Editing a nanobody against a Chloroflexota antibiotic biosynthesis monooxygenase

The target, an antibiotic biosynthesis monooxygenase from Chloroflexota: MPAYGCYVKFTTQPGQRDALVEHLLSAAAFIEKAAGCELYIINTSPTEPESVWVTEVWRSQEEHDASLTIEGAQAAIKQVLPLLAGSPEKIDVLPVGGKGLSLA

The starting nanobody binder, numbered sequentially along its chain: QVQLQESGGGLVQAGGSLRLSCTVSGRSLGGYVLGWFRQAAGKGREFVAAMPWATSDTYHTDSVKGRFTISKDSAKNTMYLQMNSLKPEDTAVYYCAHQKSVAQMVLNRPKNNWGQGTQVTVSS

This is the structural model for those sequences.
Amino acid sequence: MPAYGCYVKFTTQPGQRDALVEHLLSAAAFIEKAAGCELYIINTSPTEPESVWVTEVWRSQEEHDASLTIEGAQAAIKQVLPLLAGSPEKIDVLPVGGKGLSLA
Amino acid sequence: QVQLQESGGGLVQAGGSLRLSCTVSGRSLGGYVLGWFRQAAGKGREFVAAMPWATSDTYHTDSVKGRFTISKDSAKNTMYLQMNSLKPEDTAVYYCAHQKSVAQMVLNRPKNNWGQGTQVTVSS
Repeated sequence: MPAYGCYVKFTTQPGQRDALVEHLLSAAAFIEKAAGCELYIINTSPTEPESVWVTEVWRSQEEHDASLTIEGAQAAIKQVLPLLAGSPEKIDVLPVGGKGLSLA
Repeated sequence: QVQLQESGGGLVQAGGSLRLSCTVSGRSLGGYVLGWFRQAAGKGREFVAAMPWATSDTYHTDSVKGRFTISKDSAKNTMYLQMNSLKPEDTAVYYCAHQKSVAQMVLNRPKNNWGQGTQVTVSS
């Protein structure tokens, strides 16, 4: 079963970056309970004050996709959408190895 | 197997209105979320609005809030997008789509769950 990773970029309305970070950190508590989550990191940008990135690694893409149907994810997206200046951008990757991965 | 068919696009002047329709056939919609995306020339598809079929909750991107309204007619298995106060930047091909959740609609855009699209052109 290949591991799945992604980088998700959120761009916020002016002044809303910290509010988005708070909502994403709250959502992370629910994501921890999702089957297959190996890494879920919320990052801010040193150069773009309205950008927030999420770094994710999952045991499989199917488990990542399923996580987006749980109640915590649904509640979080409701809070996140009004803060955004546009659609999130997502880059899918296939982790193959490295420090910090517990791949089978 | 869910089939989606968009209609209602066209040419309209800035400030005008259009109503898009998405007719859904195949299976029951009770466990699905329907939504609208748009794609301007040379750009990726972006989320516009979504509505779980079983509820009256609606979700809109900020740029269309207050101008666009998503709704449904359950008897006709049809979702609508009422677009008011149209601006030239609303020019795009509009697609309807289905997913299992609003979070999937926004974060995990469908690859095969789209209609064929309907062109909306807003002239200045």

All structures and effects on binding described here were computed predictions, not measurements.

Design 1. P110D replaced a proline in the binder's CDR3 loop that had no steady contact with the target. The result was far superior to the start by the score and became the current lead. D110 lay near the like-charged target D92, which hardly explained the gain. Elsewhere, however, binder D57 and K111 formed salt bridges with target K78 and D65, although binder V102 and Q104 lost hydrogen bonds. Removing the rigid proline may have let the loop settle differently.

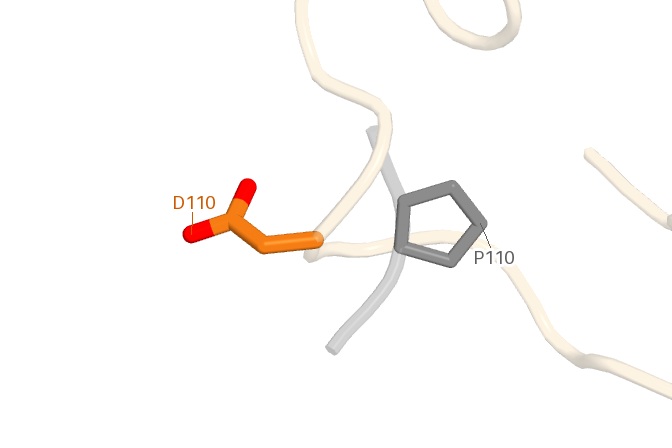
P110D, with no target residue near enough to draw; close-ups show old side chains in gray, new ones in orange and target residues in blue. These views use one predicted model apiece and draw its polar contacts as dashes; a bond that most other predictions lack is treated as absent in the text.

Design 2. K100N/A103W changed a CDR3 lysine that only grazed target T69 and an alanine nestled against target L68, A73 and I77. The pair was computed to be unfavorable and was dropped. N100 made no lasting contact, while W103 reached further, to target F10, A76 and V80. Binder L107 lost its contact with target I77, so the large ring may have gained its surface at a neighbor's expense.

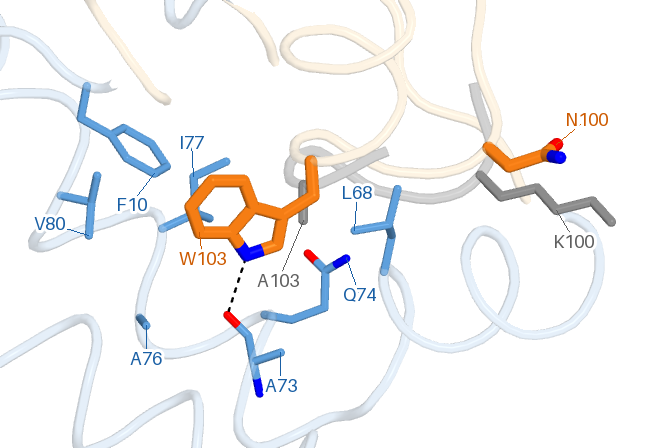
K100N/A103W with target F10, L68, A73, Q74, A76, I77 and V80.

Design 3. In CDR3, L107P/N108S replaced a leucine lying against target F10, L68, I77 and P88, and an asparagine hydrogen-bonded to target D65 and K90. These edits were predicted to destabilize the complex severely. No reliable binding arrangement emerged. Proline restricts the backbone and serine has less reach than asparagine, so either could have undone this stretch.

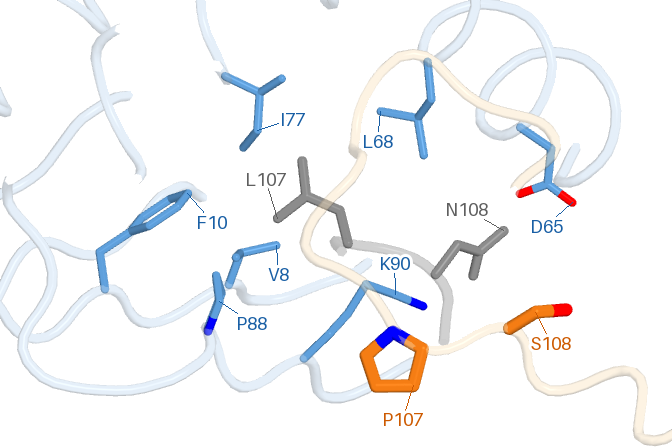
L107P/N108S laid onto the earlier pose, with target F10, D65, L68, I77, P88 and K90.

Design 4. S101D/R109M altered two polar CDR3 residues. The serine had hydrogen-bonded to the backbone of target L68 and touched T69 and Q74, while the arginine had bonded to the backbone of target P88. By the score, the design was far inferior to the current lead. Its placement on the target was uncertain. Aspartate and methionine side chains cannot normally donate hydrogen bonds to backbone carbonyls, a plausible cost at both sites.

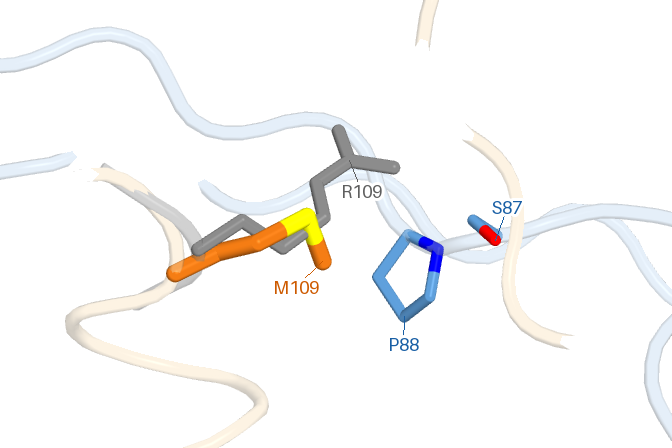
R109M laid onto the earlier pose, with target S87 and P88.

Design 5. D57Q removed the charge from the CDR2 residue that formed a salt bridge with target K78. This single edit was computed to be strongly unfavorable, and the aspartate stayed. Q57 scarcely reached the lysine, suggesting that a neutral amide could not replace the attraction between opposite charges.

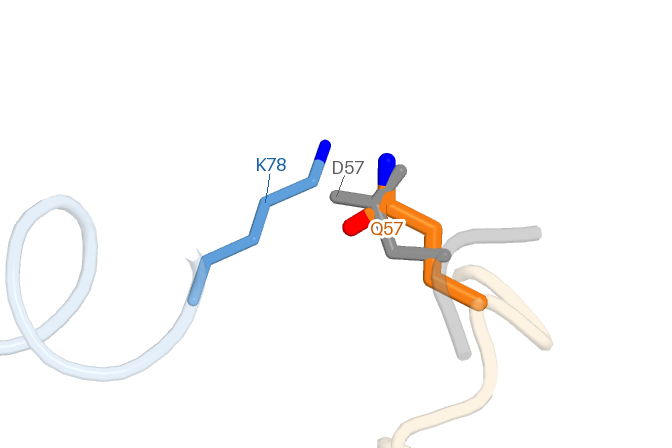
D57Q beside target K78.

Design 6. G31N/V33A changed two CDR1 residues, neither in steady contact with the target. The pair was predicted to stabilize the complex, and both edits entered the current lead. The new residues also stayed clear of the target. Elsewhere, binder Y59 gained contact with target I77, binder D62 met target P82, and binder S101 hydrogen-bonded to target Q74, while binder V102 left I77. The benefit was presumably indirect and could not be assigned to either edit.

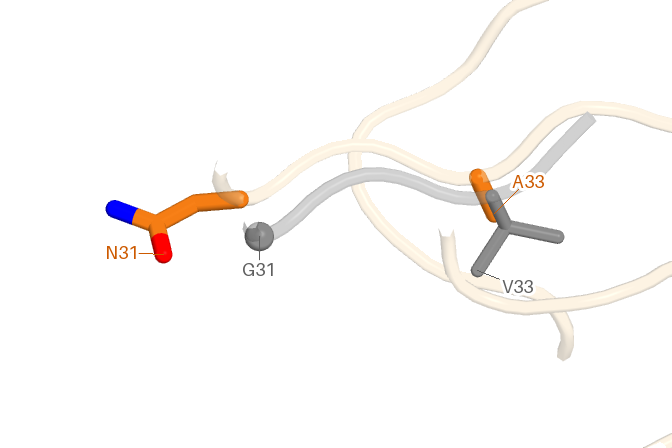
G31N/V33A, with no target residue near enough to draw.

Design 7. S101G/K111S trimmed two CDR3 side chains. The serine had hydrogen-bonded to target Q74 and the L68 backbone and touched T69, and the lysine had formed a salt bridge with target D65. The design proved far inferior by the score. G101 merely brushed Q74, and S111 had no steady partner. Losing polar anchors at both sites probably explained the decline, though their shares were unknown.

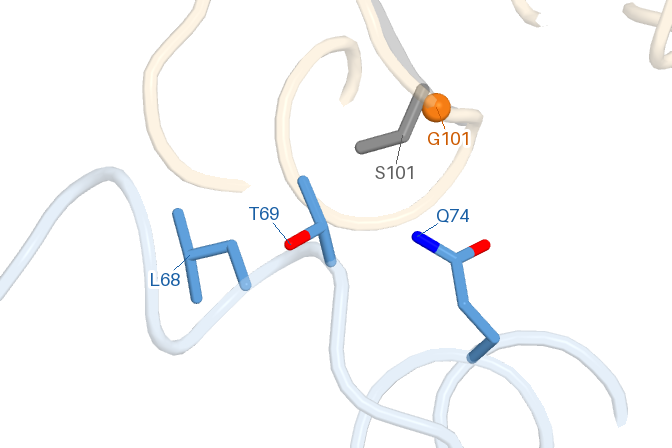
S101G with target L68, T69 and Q74.

Design 8. P52D/Q104L replaced a CDR2 proline with no steady target contact and a CDR3 glutamine resting on target L68. The combination was computed to be favorable and was carried forward as the current lead. D52 remained out of contact, whereas L104 lay against both target D65 and L68. Leucine may have suited the nonpolar L68 better than an amide did, but an indirect benefit from P52D was also possible.

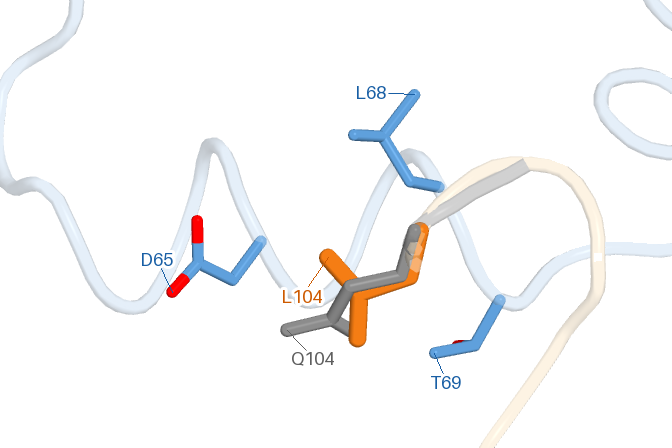
Q104L with target D65, L68 and T69.

Design 9. D57L/L104R changed the binder's aspartate, by now only grazing target K78, and the leucine resting on target D65 and L68. A large destabilization of the complex was predicted. The binder found no convincing pose. Although arginine might have paired with D65, the edits removed a negative charge near K78 and put a positive one beside nonpolar L68, and either could have been costly.

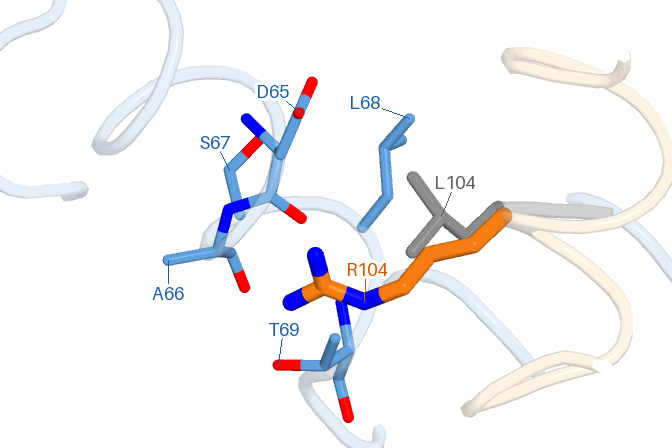
L104R laid onto the earlier pose, with target D65, A66, S67, L68 and T69.

Design 10. S101H/L107Y put rings in place of the binder serine bonded to the target L68 backbone and the leucine contacting target F10, L68, I77 and P88. The score placed this design far below the current lead. H101 touched target T69 and Q74 but lacked the backbone bond. Y107 lay against target V8, L68 and K90, giving up F10, I77 and P88. New hydrogen bonds from binder R109 apparently did not make up for these losses.

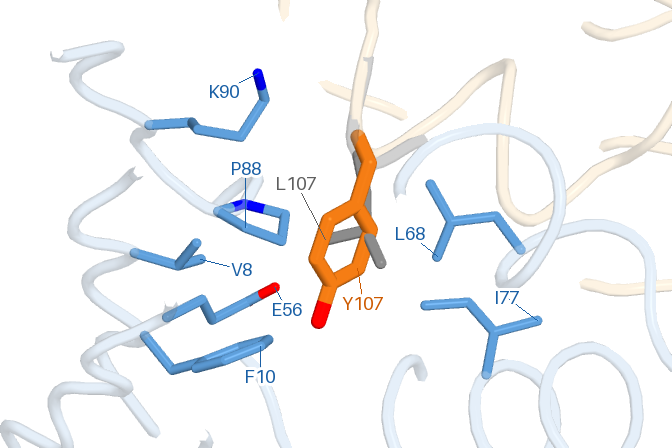
L107Y with target V8, F10, L68, I77, P88 and K90.

Design 11. Y59K replaced the CDR2 tyrosine that lay across target I77, K78 and L81. It was computed to be highly unfavorable. No dependable pose was found. Lysine lacked the broad ring for covering this helix surface and would have brought a like charge toward K78, both likely penalties.

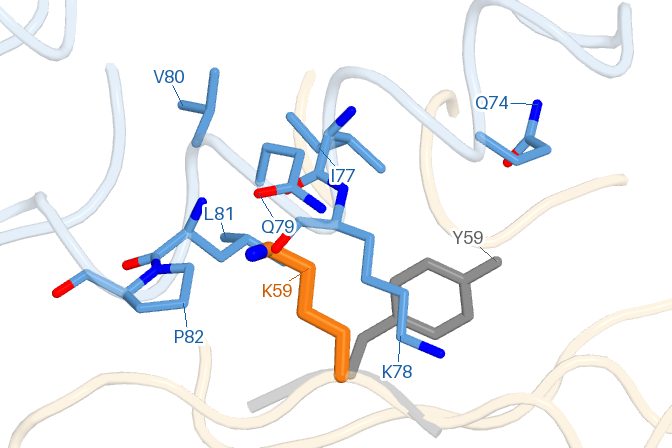
Y59K laid onto the earlier pose, with target I77, K78, L81 and P82.

Design 12. S101Y/L107K again changed the binder serine bonded to the target L68 backbone and the leucine among target F10, L68, I77 and P88. Together the edits were predicted to destabilize the complex greatly. The binding arrangement could not be trusted. Tyrosine may have been too bulky for the serine's place, and burying lysine's charge among nonpolar residues would be expensive.

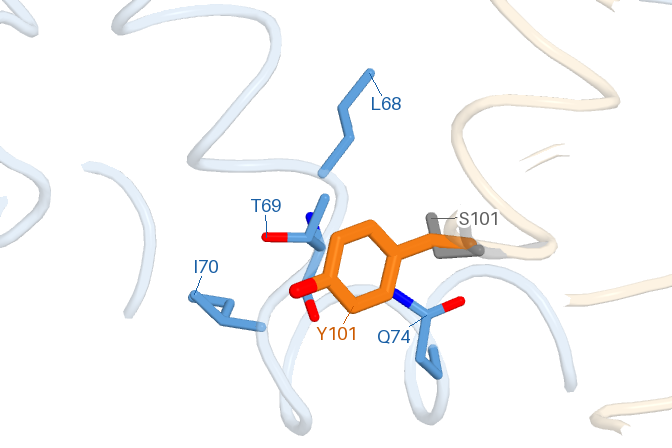
S101Y laid onto the earlier pose, with target L68, T69, I70 and Q74.

Design 13. L107W alone enlarged the binder residue seated against target F10, L68, I77 and P88. The design was far inferior by the score. It gave no credible pose, even though tryptophan is largely nonpolar. With the earlier proline, tyrosine and lysine variants, this suggested that the site needed leucine's size and shape as well as its hydrophobicity.

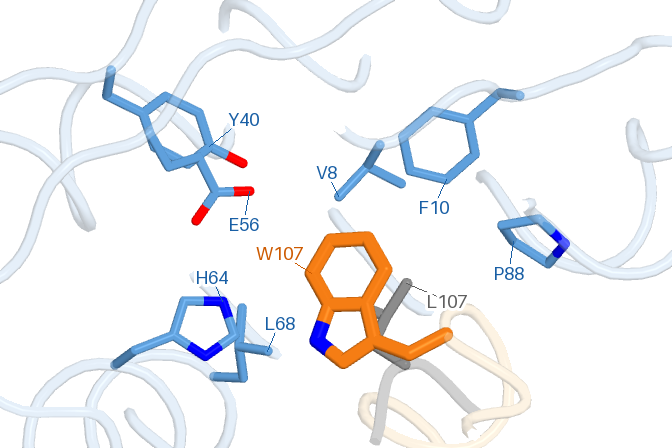
L107W with target V8, F10, Y40, E56, H64, L68 and P88.

Design 14. A103Y/L104Y enlarged adjacent CDR3 residues. The alanine had touched target L68, A73 and I77 and bonded through its backbone to Q74, while the leucine had touched target D65 and L68. The change was computed to be very unfavorable. Both tyrosines kept those packing partners, but binder positions 102 and 103 lost their backbone bonds to Q74, and binder V106 and L107 lost I77. The added bulk probably displaced the loop.

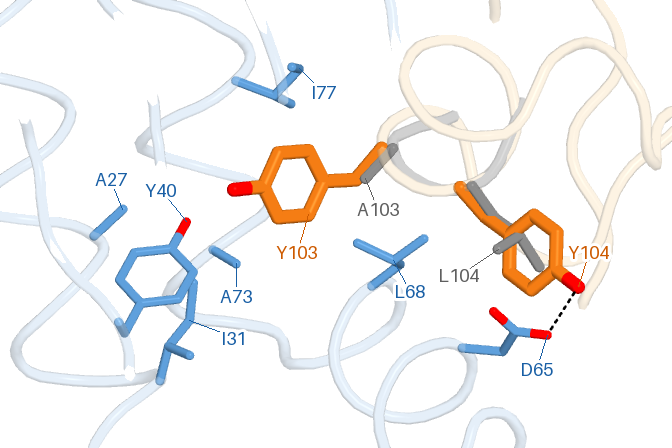
A103Y/L104Y with target D65, L68, A73 and I77.

Design 15. Y59R/A103F replaced the binder tyrosine on target I77, K78 and L81 and the alanine beside target L68, A73, Q74 and I77. The prediction was a much less stable complex. With the pose unresolved, a positive charge near K78 and crowding at position 103 were both possible causes.

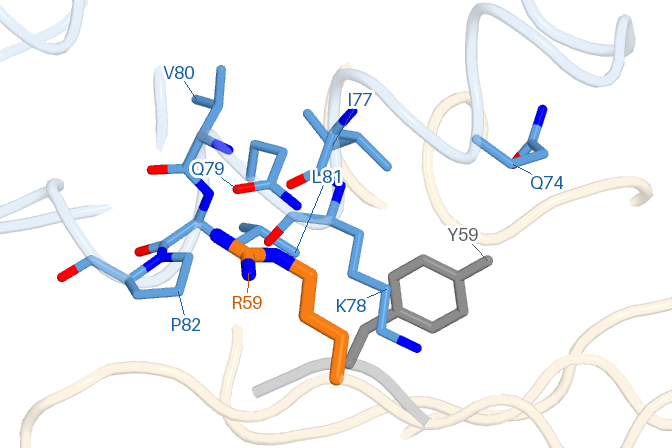
Y59R laid onto the earlier pose, with target Q74, I77, K78, L81 and P82.

Design 16. Y59R was then made alone, removing the binder's ring from target I77, K78 and L81. By the score it was far inferior to the current lead. Again no reliable pose appeared. Arginine was thus enough for a large predicted loss, probably for the same reasons as lysine, and design 15 said little about A103F itself.

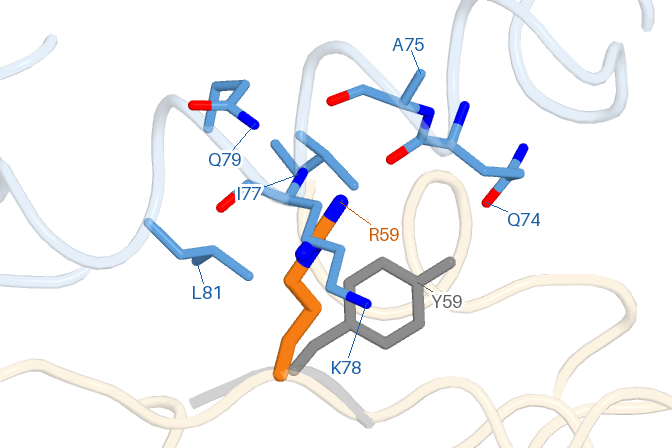
Y59R laid onto the earlier pose, with target Q74, A75, I77, K78, Q79 and L81.

Design 17. Y59E/V106L changed that same binder tyrosine on target I77, K78 and L81, along with a CDR3 valine touching target I77, L81 and P88. The pair was computed to be strongly unfavorable. E59 formed a salt bridge with K78 and kept L81 but lost I77. L106 retained the valine's partners, yet binder L107 also lost I77. The new charge pair seemingly could not offset poorer nonpolar packing, to which either edit may have contributed.

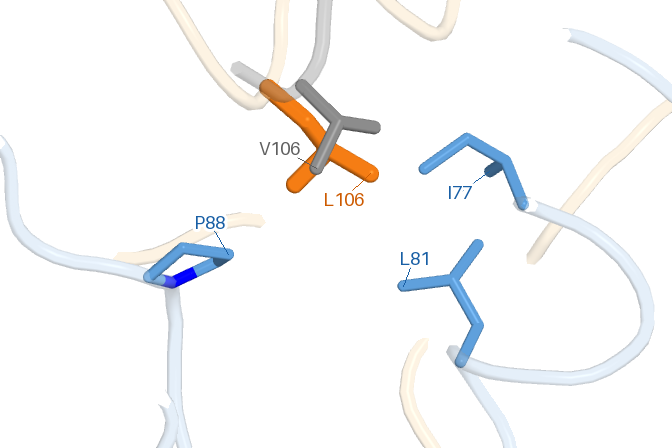
V106L with target I77, L81 and P88.

Design 18. In CDR2, D57G/Y59F removed the side chain grazing target K78 and the hydroxyl of the tyrosine on target I77, K78 and L81. These edits were predicted to destabilize the complex substantially and were discarded. G57 had no steady contact, F59 retained only K78, and binder V102 and A103 lost their backbone bonds to target Q74. The missing charge, the missing hydroxyl or glycine's flexibility could each have shifted the binder.

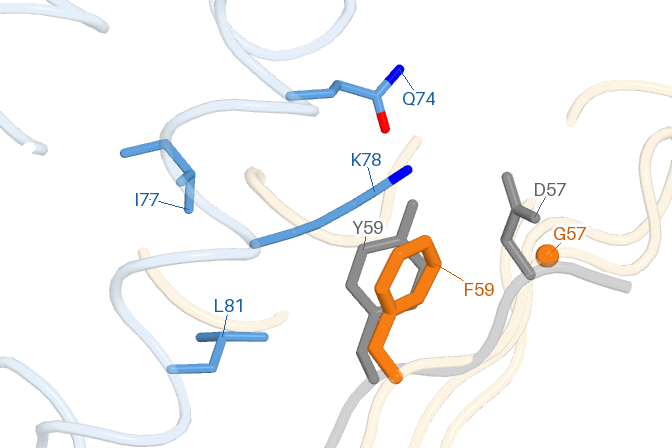
D57G/Y59F with target Q74, I77, K78 and L81.

The best overall was design 8, carrying G31N/V33A/P52D/Q104L/P110D. It was far superior to the start by the score, and its interface was predicted with confidence.

Its sequence: QVQLQESGGGLVQAGGSLRLSCTVSGRSLGNYALGWFRQAAGKGREFVAAMDWATSDTYHTDSVKGRFTISKDSAKNTMYLQMNSLKPEDTAVYYCAHQKSVALMVLNRDKNNWGQGTQVTVSS

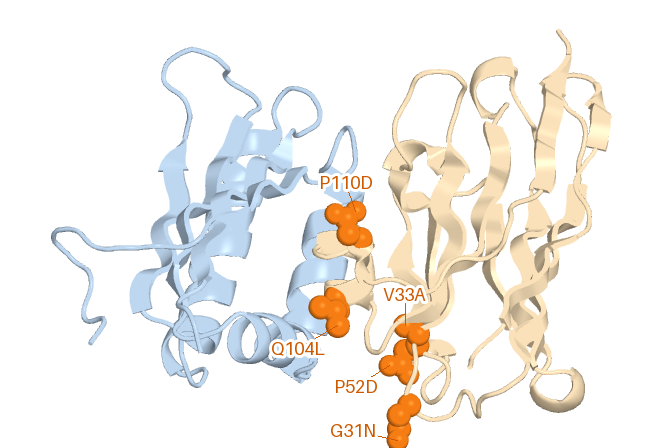
The final complex, with the target in pale blue, the binder in pale orange and side chains that differ from the start as orange spheres.

Against this target, the predictions favored compact nonpolar CDR3 side chains over the surface formed by target F10, L68, I77, L81 and P88. Binder A103, L104, V106 and L107 filled that role, while Y59 in CDR2 covered target I77, K78 and L81. The framework contributed too, with binder F47 on target L81, E46 and F47 bonded to target S87, and D62 bonded to target Q13.

Around that core, the predictions favored keeping polar partners: binder S101 for the target L68 backbone, N108 for target D65 and K90, K111 for D65, and an acidic D57 near target K78. They also favored leaving the backbone of binder V102 and A103 within bonding reach of target Q74.

The changes to avoid, by these predictions, were a positive charge at binder position 59, tryptophan at 107 and loss of the charge at 57. Large rings at 101, 103 and 104 also fared poorly, though only paired edits tested them. Every predicted gain included an edit at a position with no steady target contact, so the models favored preserving the contact core while exploring the loop residues around it.